# Side-chain changes in a nanobody designed against a CoA-binding domain-containing protein

The target was a CoA-binding domain-containing protein, of which the sequence used may be a single domain. The site was a largely helical surface, rich in glutamate, with a few exposed aliphatic side chains and adjoining polar loops. The binder was a nanobody (VHH).

Target sequence: MQNPTQDTMRELLENAKSIAVVGLSDKEDRTSFQIAKAMQQEGYKIIPVNPTVDEVLGEKSYNTLAEVEESIDIINVFRRPEHLVEVAEDALNTNCKVFWAQQGIVNEEADELLKENEFTVIMDSCIKVVHAVTVGK

Starting nanobody: EVQLVESGGGLVQPGGSLRLSCAASGFKFRLKWMSWVRQAPGKGLEWIGRILYRDRTDYNPSLQSLVTISRDNSKNTLYLQMNSLRAEDTATYYCARNTNGRIGAFDYWGQGTTVTVSS

Predicted starting complex, target first:
Amino acid sequence: MQNPTQDTMRELLENAKSIAVVGLSDKEDRTSFQIAKAMQQEGYKIIPVNPTVDEVLGEKSYNTLAEVEESIDIINVFRRPEHLVEVAEDALNTNCKVFWAQQGIVNEEADELLKENEFTVIMDSCIKVVHAVTVGK
Amino acid sequence: EVQLVESGGGLVQPGGSLRLSCAASGFKFRLKWMSWVRQAPGKGLEWIGRILYRDRTDYNPSLQSLVTISRDNSKNTLYLQMNSLRAEDTATYYCARNTNGRIGAFDYWGQGTTVTVSS
């Protein structure tokens, strides 16, 4: 699997307004919290998706992606690789076409499933870092 | 080239059962969501249900007790089992390949197979 170009990722971030964050922890020392907070500070609407928490970063947390009624521009995933196919199937049942798994997270089966269904797929990449080196300069 | 070909339609008596098939080619069948849709004479399209990755199914609630969707990925074939058929089930039945999204959008359709339920 191959990630899109840096220019493509920049365009995705420039055009996005909302990011659904799957596996977003409410614990401040967790990577998912720190990355989501950074993106919120850059002006993105954060939509937490985590059945184990009620609220994160001042936003209601949904149990599943399917429950999210509002528009999602990017699905950002902080789940272990063995869970990624499950998340990918949920993503297919949304209007979003951008799936972005955090640095260290790769699943070839999820990549194949998503790409065959017209998703733009990014894996093993930190959305905050990409934003800083493209949109944030 | 994507092709979808339905078969198994015909005349069946009320209360009877029928299984329709849809032969698929030209794409990675196991990775696509597939739907059955029907159109009764003079009526609009009615979505019956779909089969998802790893064969989970999702049905029109009004038809859920009457139909079962399955597939055989080794034969690239989609199935619709219909039971306890009534005259109102008379329709042309289509298989269709879903795109993604919450609203079932379809990019390829078969030509349809006609089911007539009559005494």

All structures and outcomes were predicted computationally, and none was verified by experiment. Residues were numbered sequentially along each chain, not by an antibody scheme. Each trial was compared with the working design, the best up to that point, and a change was carried forward only where stated.

## CDR2 and CDR3 near target Leu92 and Asn93

Trial 1 changed binder arginine 50, which hydrogen-bonded to target Asn93, to aspartate. The predicted effect was neutral. Asp50 made no consistent contact, and a backbone hydrogen bond between binder Gly101 and target Leu92 also disappeared, suggesting that neither bond was essential in this design.

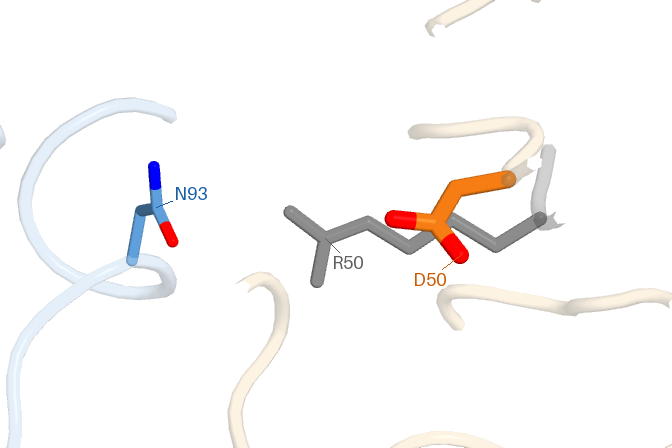
Arginine 50 to aspartate near target Asn93, with the old side chain in gray, the new one in orange and the target in blue. Dashes in these pictures mark polar contacts in a single prediction; the description keeps to bonds found in a majority of the models.

In trial 2, the change was binder glycine 101 to glutamate, at the residue whose backbone bonded to target Leu92. The modelled interaction got weaker. The variant could not be placed reliably, perhaps because the loop needed glycine's flexibility or the acidic surface repelled the added charge.

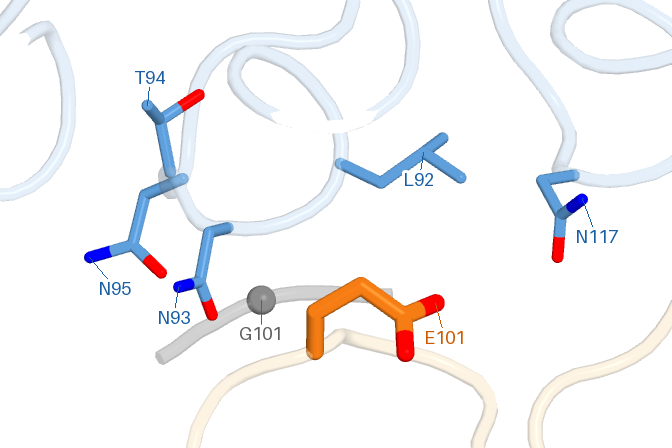
Glycine 101 to glutamate, with target Leu92, Asn93, Thr94, Asn95 and Asn117.

## CDR1 and CDR2 along the acidic helices

Trial 3 changed binder lysine 32 to glutamate. The lysine had rested against target Glu116, hydrogen-bonded to its backbone and formed a salt bridge with Glu118. The change was predicted to diminish binding. No dependable binding geometry emerged, plausibly because glutamate could not donate that hydrogen bond and faced like charges.

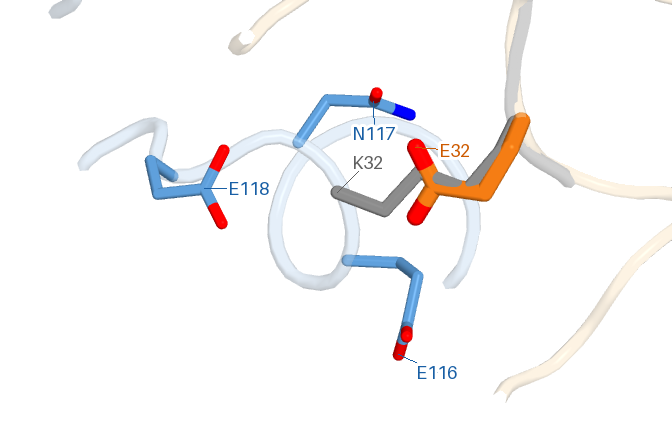
Lysine 32 to glutamate, overlaid on the earlier pose, with target Glu116, Asn117 and Glu118.

Binder arginine 54, which touched target Val85 and paired with Glu109, was changed to leucine in trial 4. The predicted effect was positive, and Leu54 was kept. It lay against target Glu89 and made a backbone hydrogen bond to it, while binder Leu52 replaced Tyr53 in packing against the same residue. Nonpolar contact along this helix may have been worth more than the salt bridge.

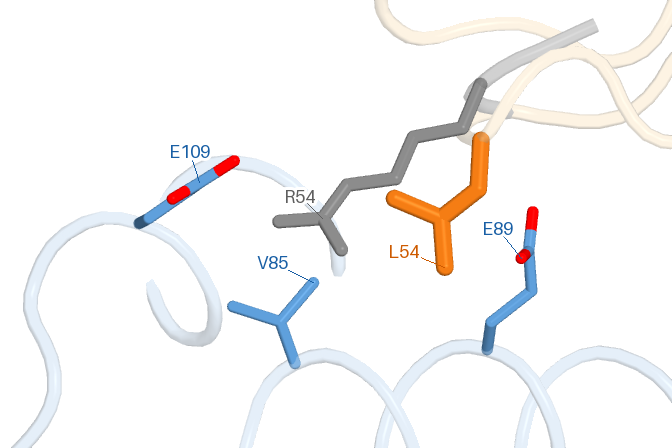
Arginine 54 to leucine, with target Val85, Glu89 and Glu109.

Trial 5 changed binder leucine 54, now against target Glu89, to lysine. This variant was expected to be a weaker binder. Lys54 restored the salt bridge to target Glu109, but positions 52 and 54 both lost contact with Glu89. Like arginine, lysine seemed to favor a less productive arrangement of the loop, despite its complementary charge.

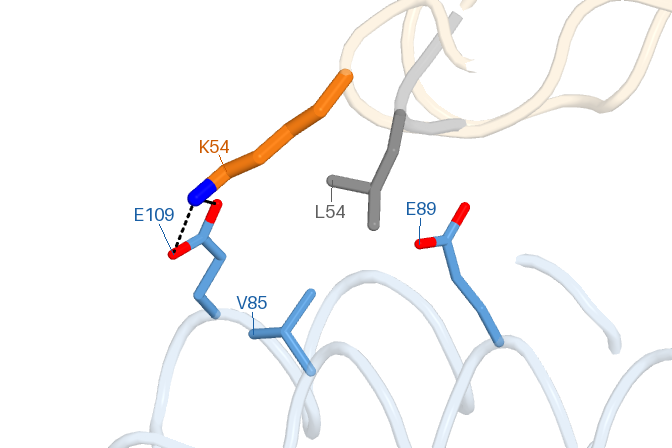
Leucine 54 to lysine, with target Val85, Glu89 and Glu109.

In trial 6, binder lysine 32, still bonded to the backbone of target Glu116, was changed to phenylalanine. The modelled interaction got much weaker. The complex was too uncertain to interpret, although a bulky ring with no hydrogen-bond donor probably suited this polar spot poorly.

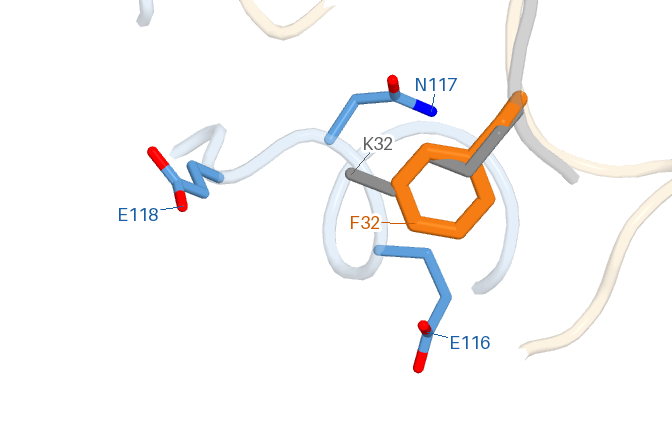
Lysine 32 to phenylalanine, with target Glu116, Asn117 and Glu118.

Trial 7 changed binder leucine 52, which leaned on target Glu89, to valine. Predicted binding was essentially unchanged. Val52 preserved that contact, and binder Arg102 gained a hydrogen bond to target Asn95, so the shorter side chain appeared adequate in this setting.

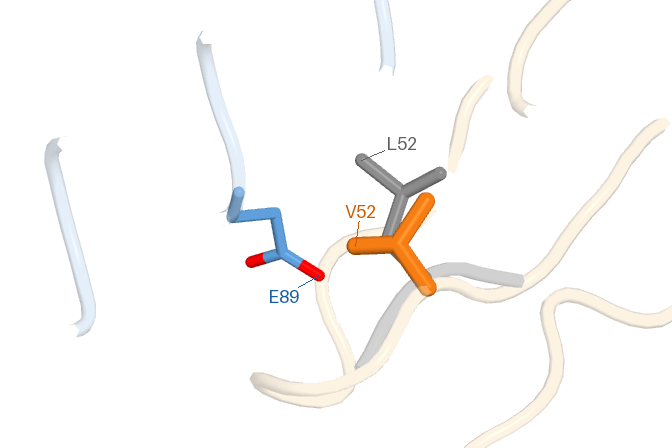
Leucine 52 to valine, with target Glu89.

## CDR3 beside the target loops

Binder asparagine 100 had no persistent partner on the target, and trial 8 changed it to glutamine. The two designs were comparable by the score. Gln100 found no partner either, so lengthening the amide side chain apparently added nothing.

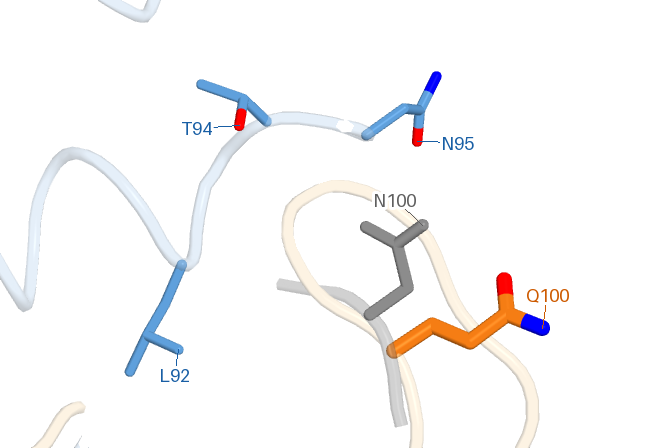
Asparagine 100 to glutamine, with target Leu92, Thr94 and Asn95.

Trial 9 changed the same unengaged asparagine 100 to proline. This was predicted to boost binding, and Pro100 entered the working design. Its ring packed against target Asn117, although binder Leu54 lost its contacts with Glu89. Proline restricts the backbone, so the gain may have come from a better-ordered loop as well as the new contact.

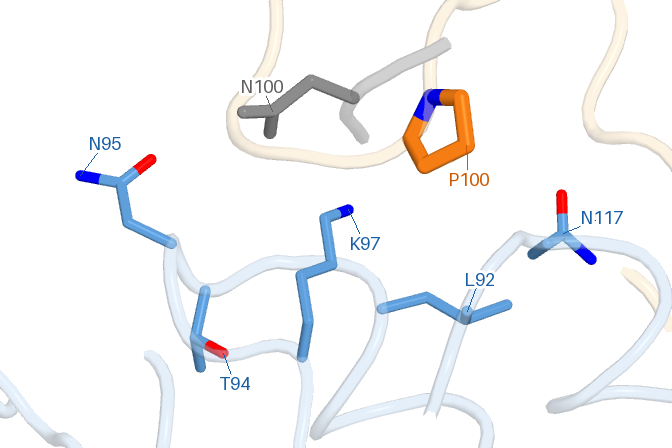
Asparagine 100 to proline, with target Leu92, Thr94, Asn95, Lys97 and Asn117.

## Aromatic residues around target Glu89

Trial 10 changed binder tyrosine 53 to isoleucine. The tyrosine had contacted target Val85, Glu109 and Leu113, with a hydrogen bond to Glu109 and another from its backbone to Glu89. The predicted effect was strongly negative. Ile53 kept the backbone bond and touched Glu89 and Leu113, but no longer reached Val85 or Glu109. Losing the ring and hydroxyl presumably outweighed a salt bridge gained between binder Lys28 and target Glu112.

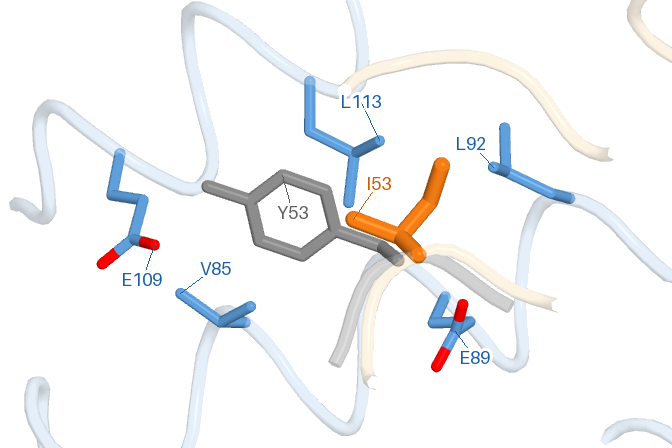
Tyrosine 53 to isoleucine, with target Val85, Glu89, Leu92, Glu109 and Leu113.

Binder tryptophan 33 hydrogen-bonded to target Glu89 and lay across Glu89, Leu92 and Asn93; trial 11 changed it to phenylalanine. The modelled interaction got stronger, and the change was retained. Phe33 touched only Glu89 and Leu92, but binder Arg50 recovered its bond to Asn93, and binder Leu54 met target Glu86 and regained its backbone bond to Glu89. The smaller ring may have let its neighbors settle closer.

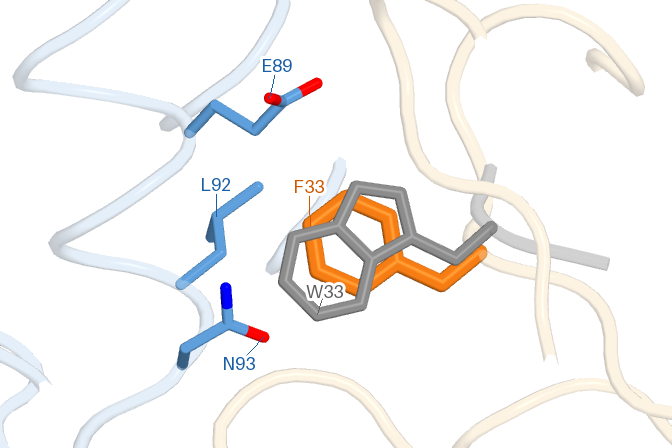
Tryptophan 33 to phenylalanine, with target Glu89, Leu92 and Asn93.

## The CDR2 surface and its flanking loops

Trial 12 again changed binder leucine 52, still against target Glu89, to valine, now alongside Pro100 and Phe33. The variant was inferior by the score. Val52 also touched Glu89, so the contacts did not explain the result. The contrast with trial 7 suggested that tolerance of valine depended on the rest of the interface.

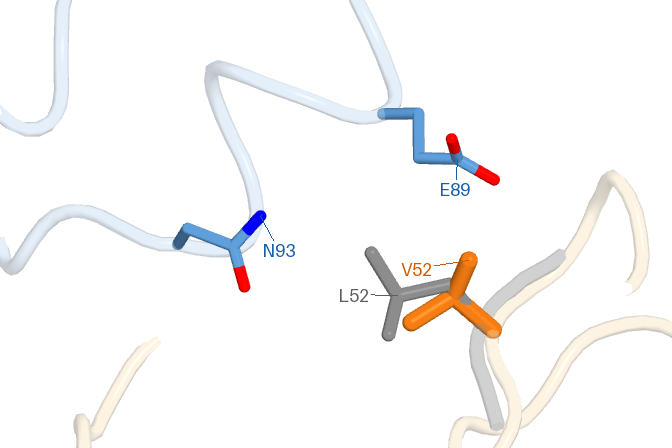
Leucine 52 to valine, with target Glu89 and Asn93.

In trial 13, binder lysine 32, the hydrogen-bond donor to the target Glu116 backbone, was changed to serine. A far weaker binder was expected. Ser32 made no lasting contact and was probably too short to reach. Together with the glutamate and phenylalanine variants, this pointed to a need for a long, positively charged donor.

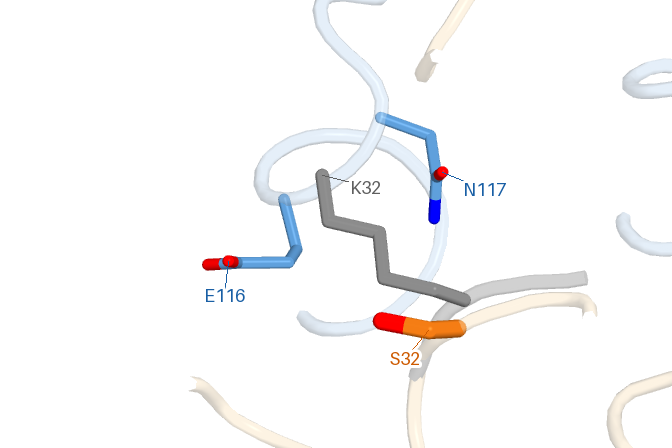
Lysine 32 to serine, with target Glu116 and Asn117.

Trial 14 changed binder tyrosine 53, which spanned target Val85, Glu109 and Leu113 and bonded to Glu89 and Glu109, to arginine. The change was predicted to diminish binding sharply. No trustworthy placement was found. Arginine, like isoleucine, presumably could not reproduce the fit of a flat ring tipped with a hydroxyl.

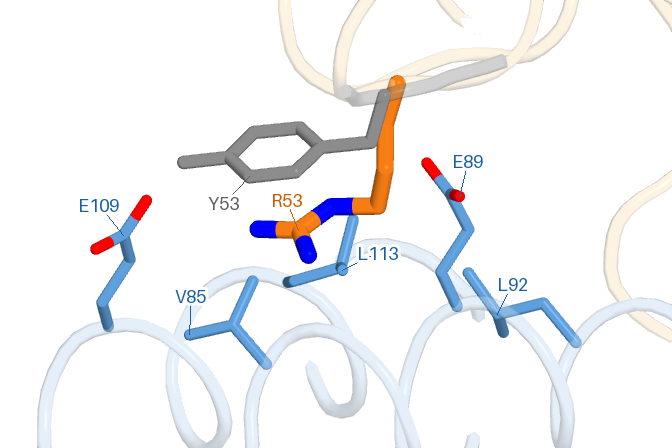
Tyrosine 53 to arginine, overlaid on the earlier pose, with target Val85, Glu89, Leu92, Glu109 and Leu113.

Binder arginine 50, hydrogen-bonded to target Asn93, was changed to serine in trial 15. The variant was markedly inferior by the score. Ser50 did not engage the target. Because aspartate had lost the same bond without evident cost in trial 1, Arg50 may have become important only later, perhaps once position 33 stopped touching Asn93.

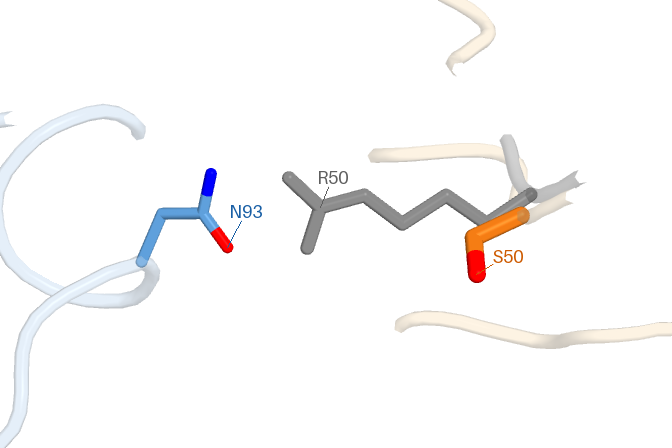
Arginine 50 to serine, with target Asn93.

Trial 16 changed binder leucine 52, in contact with target Glu89, to asparagine. The predicted effect was large and negative. The binding geometry became uncertain, but since asparagine is close to leucine in size, its polarity was a likely cause.

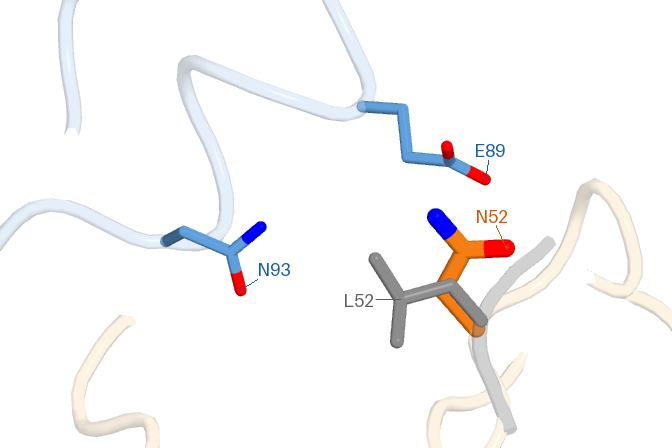
Leucine 52 to asparagine, overlaid on the earlier pose, with target Glu89 and Asn93.

In trial 17, binder arginine 102, which only grazed target Asn95, was changed to leucine. The modelled interaction stayed about as strong. Leu102 was equally peripheral, which probably explained why removing the charge mattered little.

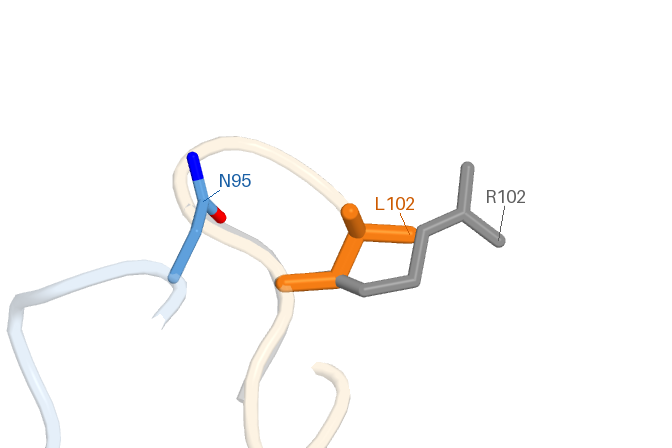
Arginine 102 to leucine, with target Asn95.

## The interface as a whole

The best design combined arginine 54 to leucine, asparagine 100 to proline and tryptophan 33 to phenylalanine. It was expected to be a far stronger binder than the starting nanobody, and its interface was predicted with confidence.

Final nanobody: EVQLVESGGGLVQPGGSLRLSCAASGFKFRLKFMSWVRQAPGKGLEWIGRILYLDRTDYNPSLQSLVTISRDNSKNTLYLQMNSLRAEDTATYYCARNTPGRIGAFDYWGQGTTVTVSS

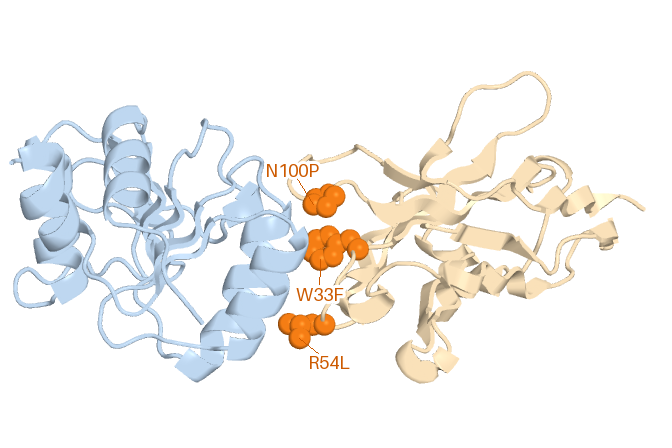
The final complex, with the target in pale blue, the binder in pale orange and side chains that differ from the start as orange spheres.

The predictions favored a binder that met this acidic site with nonpolar packing and a few well-placed hydrogen bonds. Around target Glu89, they preferred leucines at binder positions 52 and 54 and phenylalanine over tryptophan at 33. They also favored tyrosine at 53 across target Val85, Glu109 and Leu113, lysine at 32 reaching the Glu116 backbone, proline at 100 against Asn117 and Glu118 and, in the final setting, arginine at 50 for Asn93.

Other modelled contacts went untested. Binder Lys28, Arg30 and Arg56 formed salt bridges with the acidic helices, binder Leu31 lay against target Glu112, Leu113 and Glu116, and binder Ile103 touched target Asn93 and Thr94.

The predictions argued against replacing binder Lys32 or Tyr53, putting glutamate at 101 or, in the final design, shortening Arg50 or using a smaller or polar residue at 52. Nor did they reward positive charge everywhere: at position 54, leucine was favored over both basic side chains, even though each formed a salt bridge.